# Reshaping a minibinder for a putative gamma-glutamylcyclotransferase

The target is a putative gamma-glutamylcyclotransferase from Verrucomicrobiales.

Target sequence: MSDKSRLFTYGTLTFQEVMIHLIGREIPYEKAKINGYSAFVVKGQNFPALRKTTSSSSTNGIMYSNLETEDWKILDQFEDYFYNRVVEEIVLEDGTHQKAFTYVVSPKFYYLLDSNVWDSKKFQNNSLNSFLDMIIGFDNK

Starting binder: SEEEEEIRRRFERLAQEIYREGRRRGESIEEIVERLEALGERLVAEVDDERHRAVIRAALPEFVTKVLFAGRRQ

Here is the predicted structure of the unmutated complex.
Amino acid sequence: MSDKSRLFTYGTLTFQEVMIHLIGREIPYEKAKINGYSAFVVKGQNFPALRKTTSSSSTNGIMYSNLETEDWKILDQFEDYFYNRVVEEIVLEDGTHQKAFTYVVSPKFYYLLDSNVWDSKKFQNNSLNSFLDMIIGFDNK
Amino acid sequence: SEEEEEIRRRFERLAQEIYREGRRRGESIEEIVERLEALGERLVAEVDDERHRAVIRAALPEFVTKVLFAGRRQ
Repeated sequence: MSDKSRLFTYGTLTFQEVMIHLIGREIPYEKAKINGYSAFVVKGQNFPALRKTTSSSSTNGIMYSNLETEDWKILDQFEDYFYNRVVEEIVLEDGTHQKAFTYVVSPKFYYLLDSNVWDSKKFQNNSLNSFLDMIIGFDNK
Repeated sequence: SEEEEEIRRRFERLAQEIYREGRRRGESIEEIVERLEALGERLVAEVDDERHRAVIRAALPEFVTKVLFAGRRQ
């Protein structure tokens, strides 16, 4: 079992509509969390970035499995150099721990983050449809 | 205030020049962002008024995020 096929998501990719649009298929997922990180809104945008914070912090999200080489190319291009893809320990609902990739903001871009913690319900209600419209343009790579 | 608005417009004009020149020269978005950050540092160093420095410090991230994420609409 390889940590190379798992992705922890905490923001816009937790919505199946977004992930299916990017990857072109459904992939297996389950609820998870990451400790030691918080997700903040990017200034002037409606999506978040994950930043290392205190060891008592945690961020809920979704862990996807069975990603393939081509999927990582798409995801790396979508996240671009603003985020770094790193391996972290992820905690599943049953308490088991697995390693997975996740996208975290580079420390040099911390100044681009708002102090507001990202709210996935607010995003779903107010912003998800316009975000989906925006990423249609990304498909032109 | 009029002074604060002038400082913001000056930053935006210079930042737009960096962006256009970088695009024309085929620079990466990372290279362009580094030059924008250097512009912000330079302009902050030129002013003595903390309120004017705050205008520049607020304008820089706004411009940088536009540059970083402009391509997502294509």

All structures and binding outcomes here were computed, and none was measured.

## 1. Positions 29, 37 and 60

The binder was changed by three swaps: I to R at position 29, E to R at 37 and L to K at 60. Predicted binding was greatly impaired. R29 traded packing on the target's Y81 for a salt bridge with D80. K60 still leaned on target Y111, but R37 lost the glutamate's hydrogen bond and packing there. The new salt bridge apparently could not offset the losses.

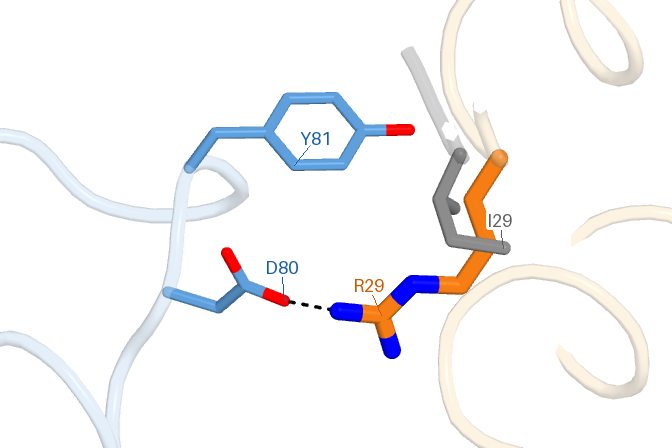
I to R at 29 near target D80 and Y81, with the old side chain gray, the new one orange and target residues blue. Dashes in these pictures mark polar contacts in a single prediction; only those that persist from model to model count as bonds in the text.

## 2. Positions 37, 64 and 74

With E to Y at position 37, V to L at 64 and Q to R at 74, the modelled grip was far worse. Originally, E37 held the target's Y111, V64 sat against L112 and Q74 only grazed G137. The variant could not be placed reliably, leaving the cause open.

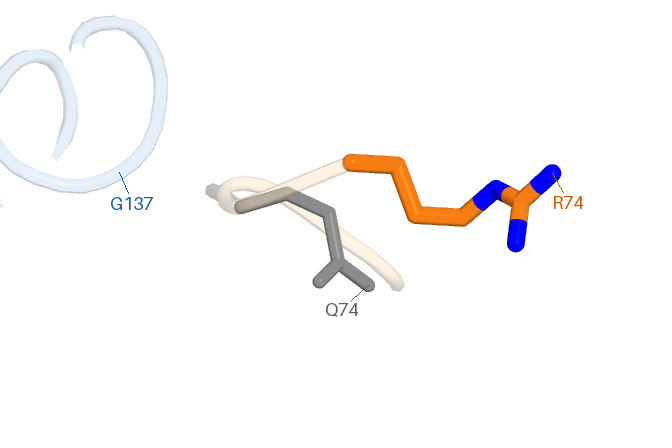
Q to R at 74 near target G137, overlaid on the earlier pose.

## 3. Positions 30 and 68

Swapping E to Q at position 30 and L to W at 68 was expected to weaken binding sharply. Q30 kept its contact with target Y81 and added a backbone hydrogen bond, but lost the salt bridge to K108. W68 reached beyond Y81 and F82 to F109, while the binder's E37 stopped packing on target Y111. The bulky tryptophan may have disturbed the fit.

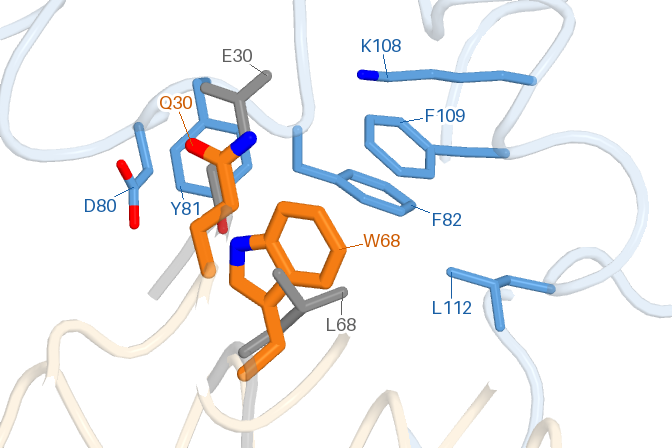
L to W at 68 and E to Q at 30, with target Y81, F82, K108 and F109.

## 4. Positions 29, 37 and 69

Next came I to L at position 29, E to Q at 37 and F to E at 69, and predicted binding suffered badly. No dependable pose emerged. Beyond altering contacts with target Y81 and Y111, the swaps removed a ring that lay against Q45, F47 and F82. A charged glutamate probably suits that largely aromatic patch poorly.

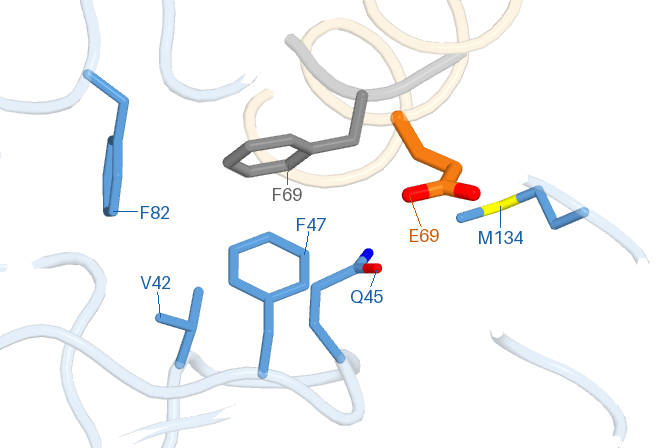
F to E at 69 near target Q45, F47 and F82.

## 5. Positions 60 and 65

Given L to F at position 60 and T to Q at 65, the binder was predicted to hold on much less well. L60 had rested on target Y111, while T65 touched V42 and L112 and hydrogen-bonded to the K43 backbone. Both replacements were larger, so crowding is plausible, but the pose was too uncertain to tell.

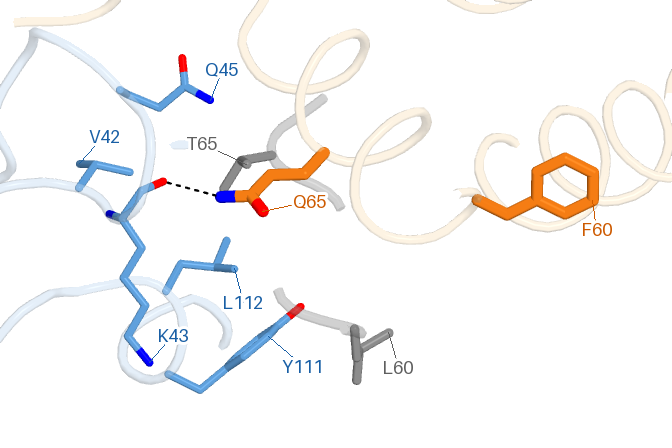
T to Q at 65 and L to F at 60, with target V42, K43, Y111 and L112.

## 6. Positions 68 and 72

There was reason to expect much weaker binding from L to T at position 68 and R to L at 72. Threonine offered less greasy surface to the target's Y81 and F82, and leucine lacked arginine's side-chain donors for a hydrogen bond like the one to the F78 backbone. Without a trustworthy pose, either could have been responsible.

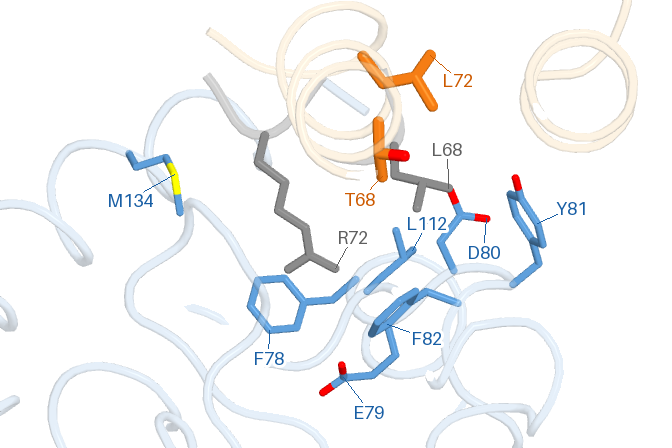
R to L at 72 and L to T at 68, overlaid on the earlier pose near target F78, Y81 and F82.

## 7. Positions 30, 71 and 74

This variant combined E to P at position 30, G to P at 71 and Q to R at 74. Predicted binding improved, making it the best design so far, and all three swaps were kept. P30 still packed on target Y81, though the K108 salt bridge was gone. R74 gained a hydrogen bond to the target's F78 backbone. P71 made no lasting contact but may have stiffened the binder's tail. No swap could be credited alone.

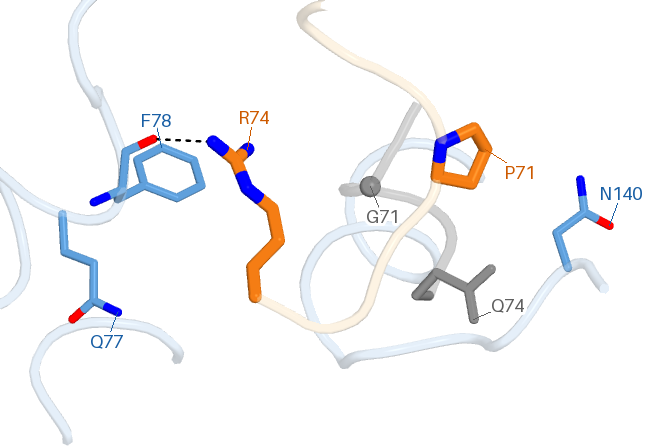
Q to R at 74 and G to P at 71 near target Q77 and F78, with the old binder overlaid on the new pose.

## 8. Positions 30 and 65

With P to Q at position 30 and T to V at 65, the computed grip was far poorer than that of the best design so far. The binder shifted, and Q30 left target Y81 for K108 and F109. V65 lost the K43 hydrogen bond but added packing on Q45. Binder V33 and E34 found new partners, while L60, P61 and F69 each lost one. The shifted arrangement seems to have been a poor trade.

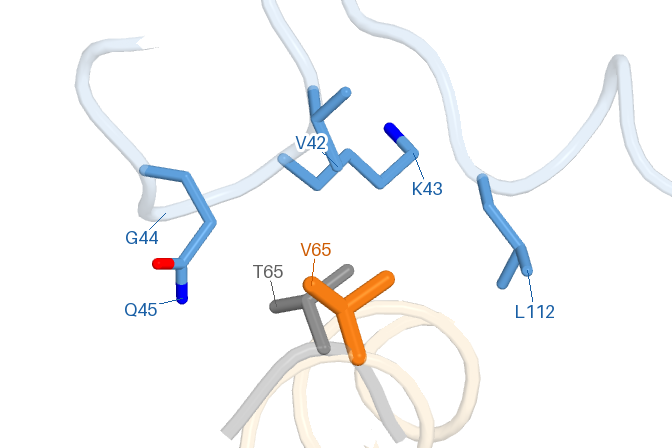
T to V at 65 near target V42, K43, Q45 and L112.

## 9. Positions 61 and 69

Changing P to N at position 61 and F to I at 69 was expected to make binding far weaker. P61 had nestled against target K43, Y111 and L112, and F69 against Q45, F47 and F82. The model found no convincing placement, perhaps because a polar amide and a smaller side chain could not replace those rings.

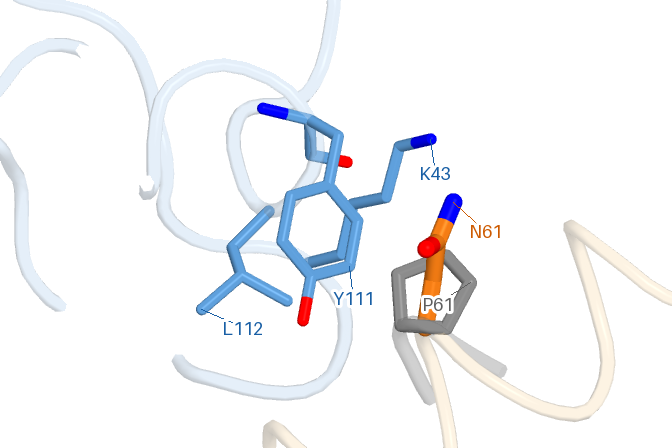
P to N at 61 near target K43, Y111 and L112, overlaid on the earlier pose.

## 10. Positions 37, 60 and 73

The swaps were E to Y at position 37, L to Y at 60 and R to Q at 73, and predicted binding declined. Both tyrosines packed on target Y111, but the hydrogen bond from position 37 vanished, as did position 73's faint touch on D139. Extra aromatic bulk seemed no substitute for the original pair.

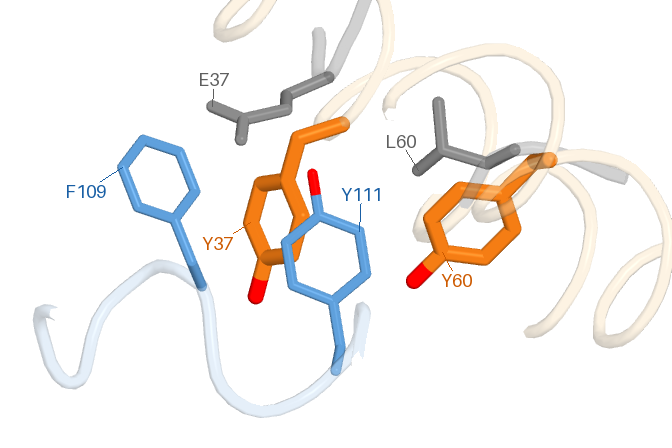
E to Y at 37 and L to Y at 60 near target F109 and Y111.

## 11. Positions 37 and 64

Carrying E to Y at position 37 and V to L at 64, the binder had a far weaker modelled grip. As in variant 2, its position was unresolved. Variant 10 had accommodated Y37 against target Y111, which casts suspicion on the longer leucine beside target L112.

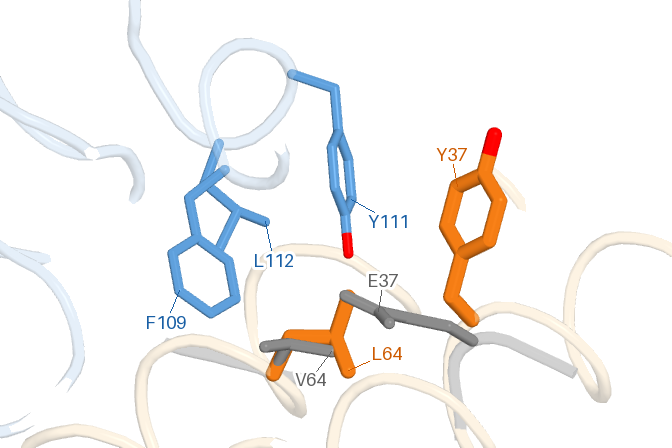
V to L at 64 and E to Y at 37 near target Y111 and L112.

## 12. Positions 65 and 73

T to V at position 65 with R to S at 73 was expected to weaken binding greatly. No reliable pose was found. Valine lacks threonine's hydroxyl but is similar in size, and R73 had only brushed target D139, so the old contacts do little to explain so large a drop.

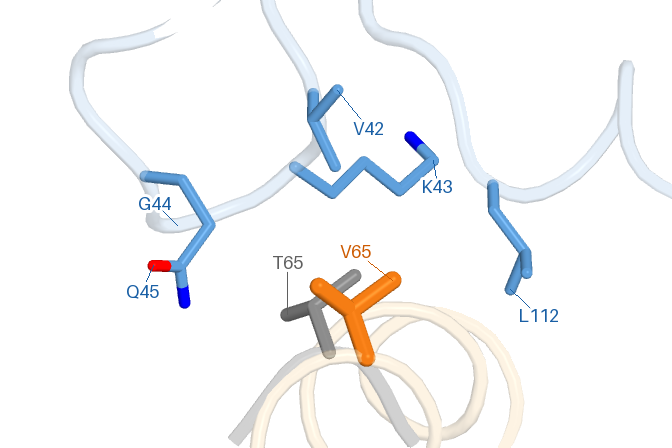
T to V at 65 near target V42, K43 and L112.

## 13. Positions 37 and 74

The binder received E to S at position 37 and R to I at 74, with heavy damage to predicted binding. S37 preserved the hydrogen bond to target Y111 but not the packing. I74 lost the bond to the F78 backbone and only skimmed H21 and I135. Both sites may need a longer side chain with a polar tip.

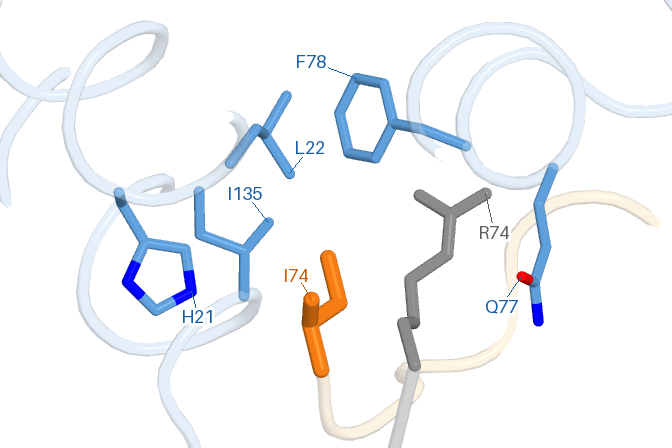
R to I at 74 near target H21, F78 and I135.

## 14. Positions 37 and 64

With E to V at position 37 and V to N at 64, the predicted hold was much worse and the pose uncertain. Valine's side chain could not hydrogen-bond to target Y111, and asparagine put a polar group where L112 had a greasy partner. Either could have hurt.

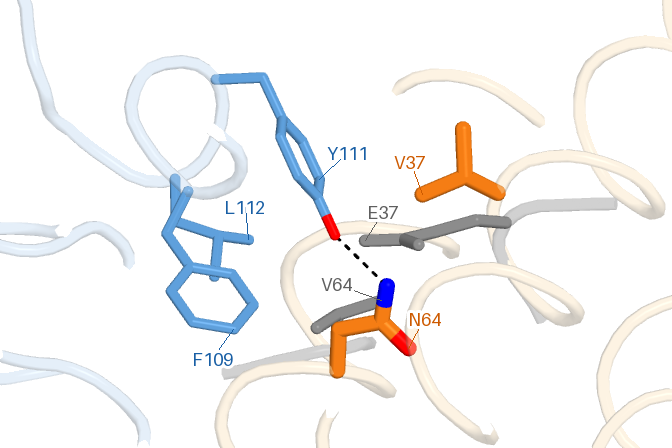
E to V at 37 and V to N at 64 near target Y111 and L112.

## 15. Positions 62 and 68

Swapping E to Y at position 62 and L to I at 68 was expected to strengthen binding. Both swaps were carried into a new best design so far. E62 had no stable partner, whereas Y62 lay against the target's K43 and G44. I68 maintained the packing on Y81 and F82. The added tyrosine surface is a likely contributor, though it was never tested alone.

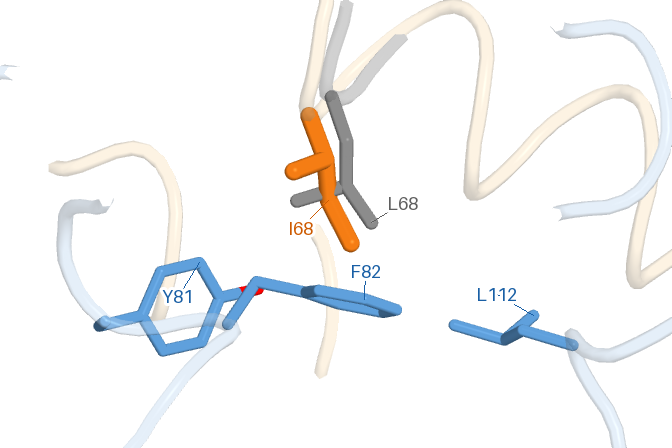
L to I at 68 near target Y81, F82 and L112.

## 16. Positions 41 and 65

The binder was changed by E to R at position 41 and T to V at 65. Predicted binding stayed about the same, and neither swap was kept. Position 41 made no steady contact either way. V65 gave up the hydrogen bond to target K43, kept V42 and L112, and picked up Q45 as the binder's F69 lost it. That hydrogen bond therefore looked dispensable here, so its loss alone may not explain variants 8 and 12.

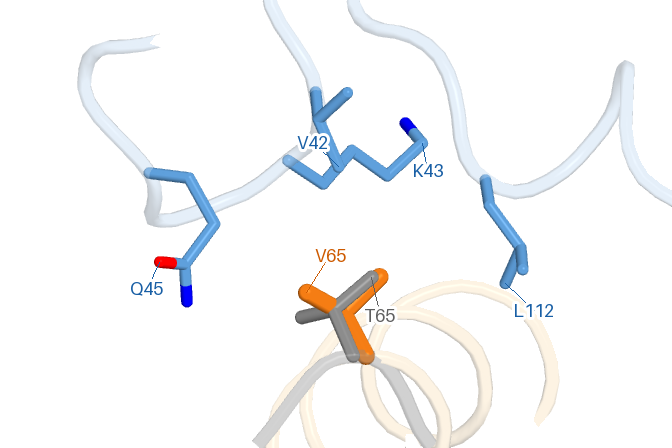
T to V at 65 near target V42, K43, Q45 and L112.

## What this target wants

Variant 15 was the best overall, with a confidently modelled interface and far better predicted binding than the start. It carried P30, Y62, I68, P71 and R74.

Final binder: SEEEEEIRRRFERLAQEIYREGRRRGESIPEIVERLEALGERLVAEVDDERHRAVIRAALPYFVTKVIFAPRRR

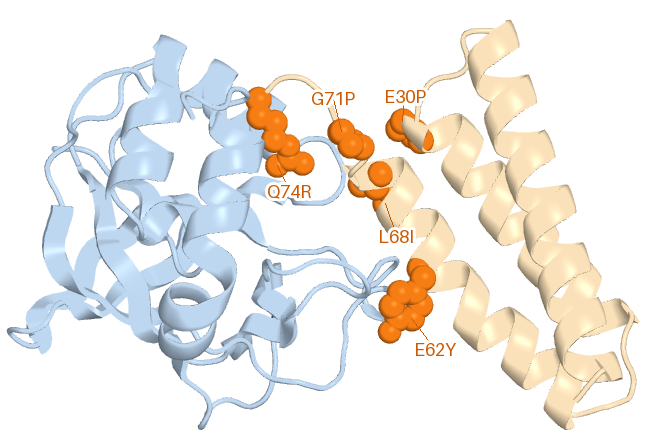
The final complex, with the target pale blue, the binder pale orange and side chains changed from the start as orange spheres.

The predictions favor a closely fitted, mostly hydrophobic face on the binder's third helix. L60, P61 and V64 cover the target's Y111 and L112, and Y62 lies on K43 and G44. Position 65 needs something compact against V42 and L112, with threonine the safer choice. A medium aliphatic at 68 suits target Y81 and F82, as does an aromatic ring at 69 for Q45, F47 and F82.

Around that face, the models favor proline at 30 against target Y81, and glutamate at 37, which both packs on and hydrogen-bonds to Y111. In the final model's tail, P71 precedes R72, which forms a salt bridge with target D80, and R74, which packs on I135.

The predictions argue against replacing E37 or those arginines, adding bulk at 60, 64, 65 or 68, or putting polar side chains at 61, 64, 68 or 69. Since every variant combined swaps, these position-by-position preferences remain inferences.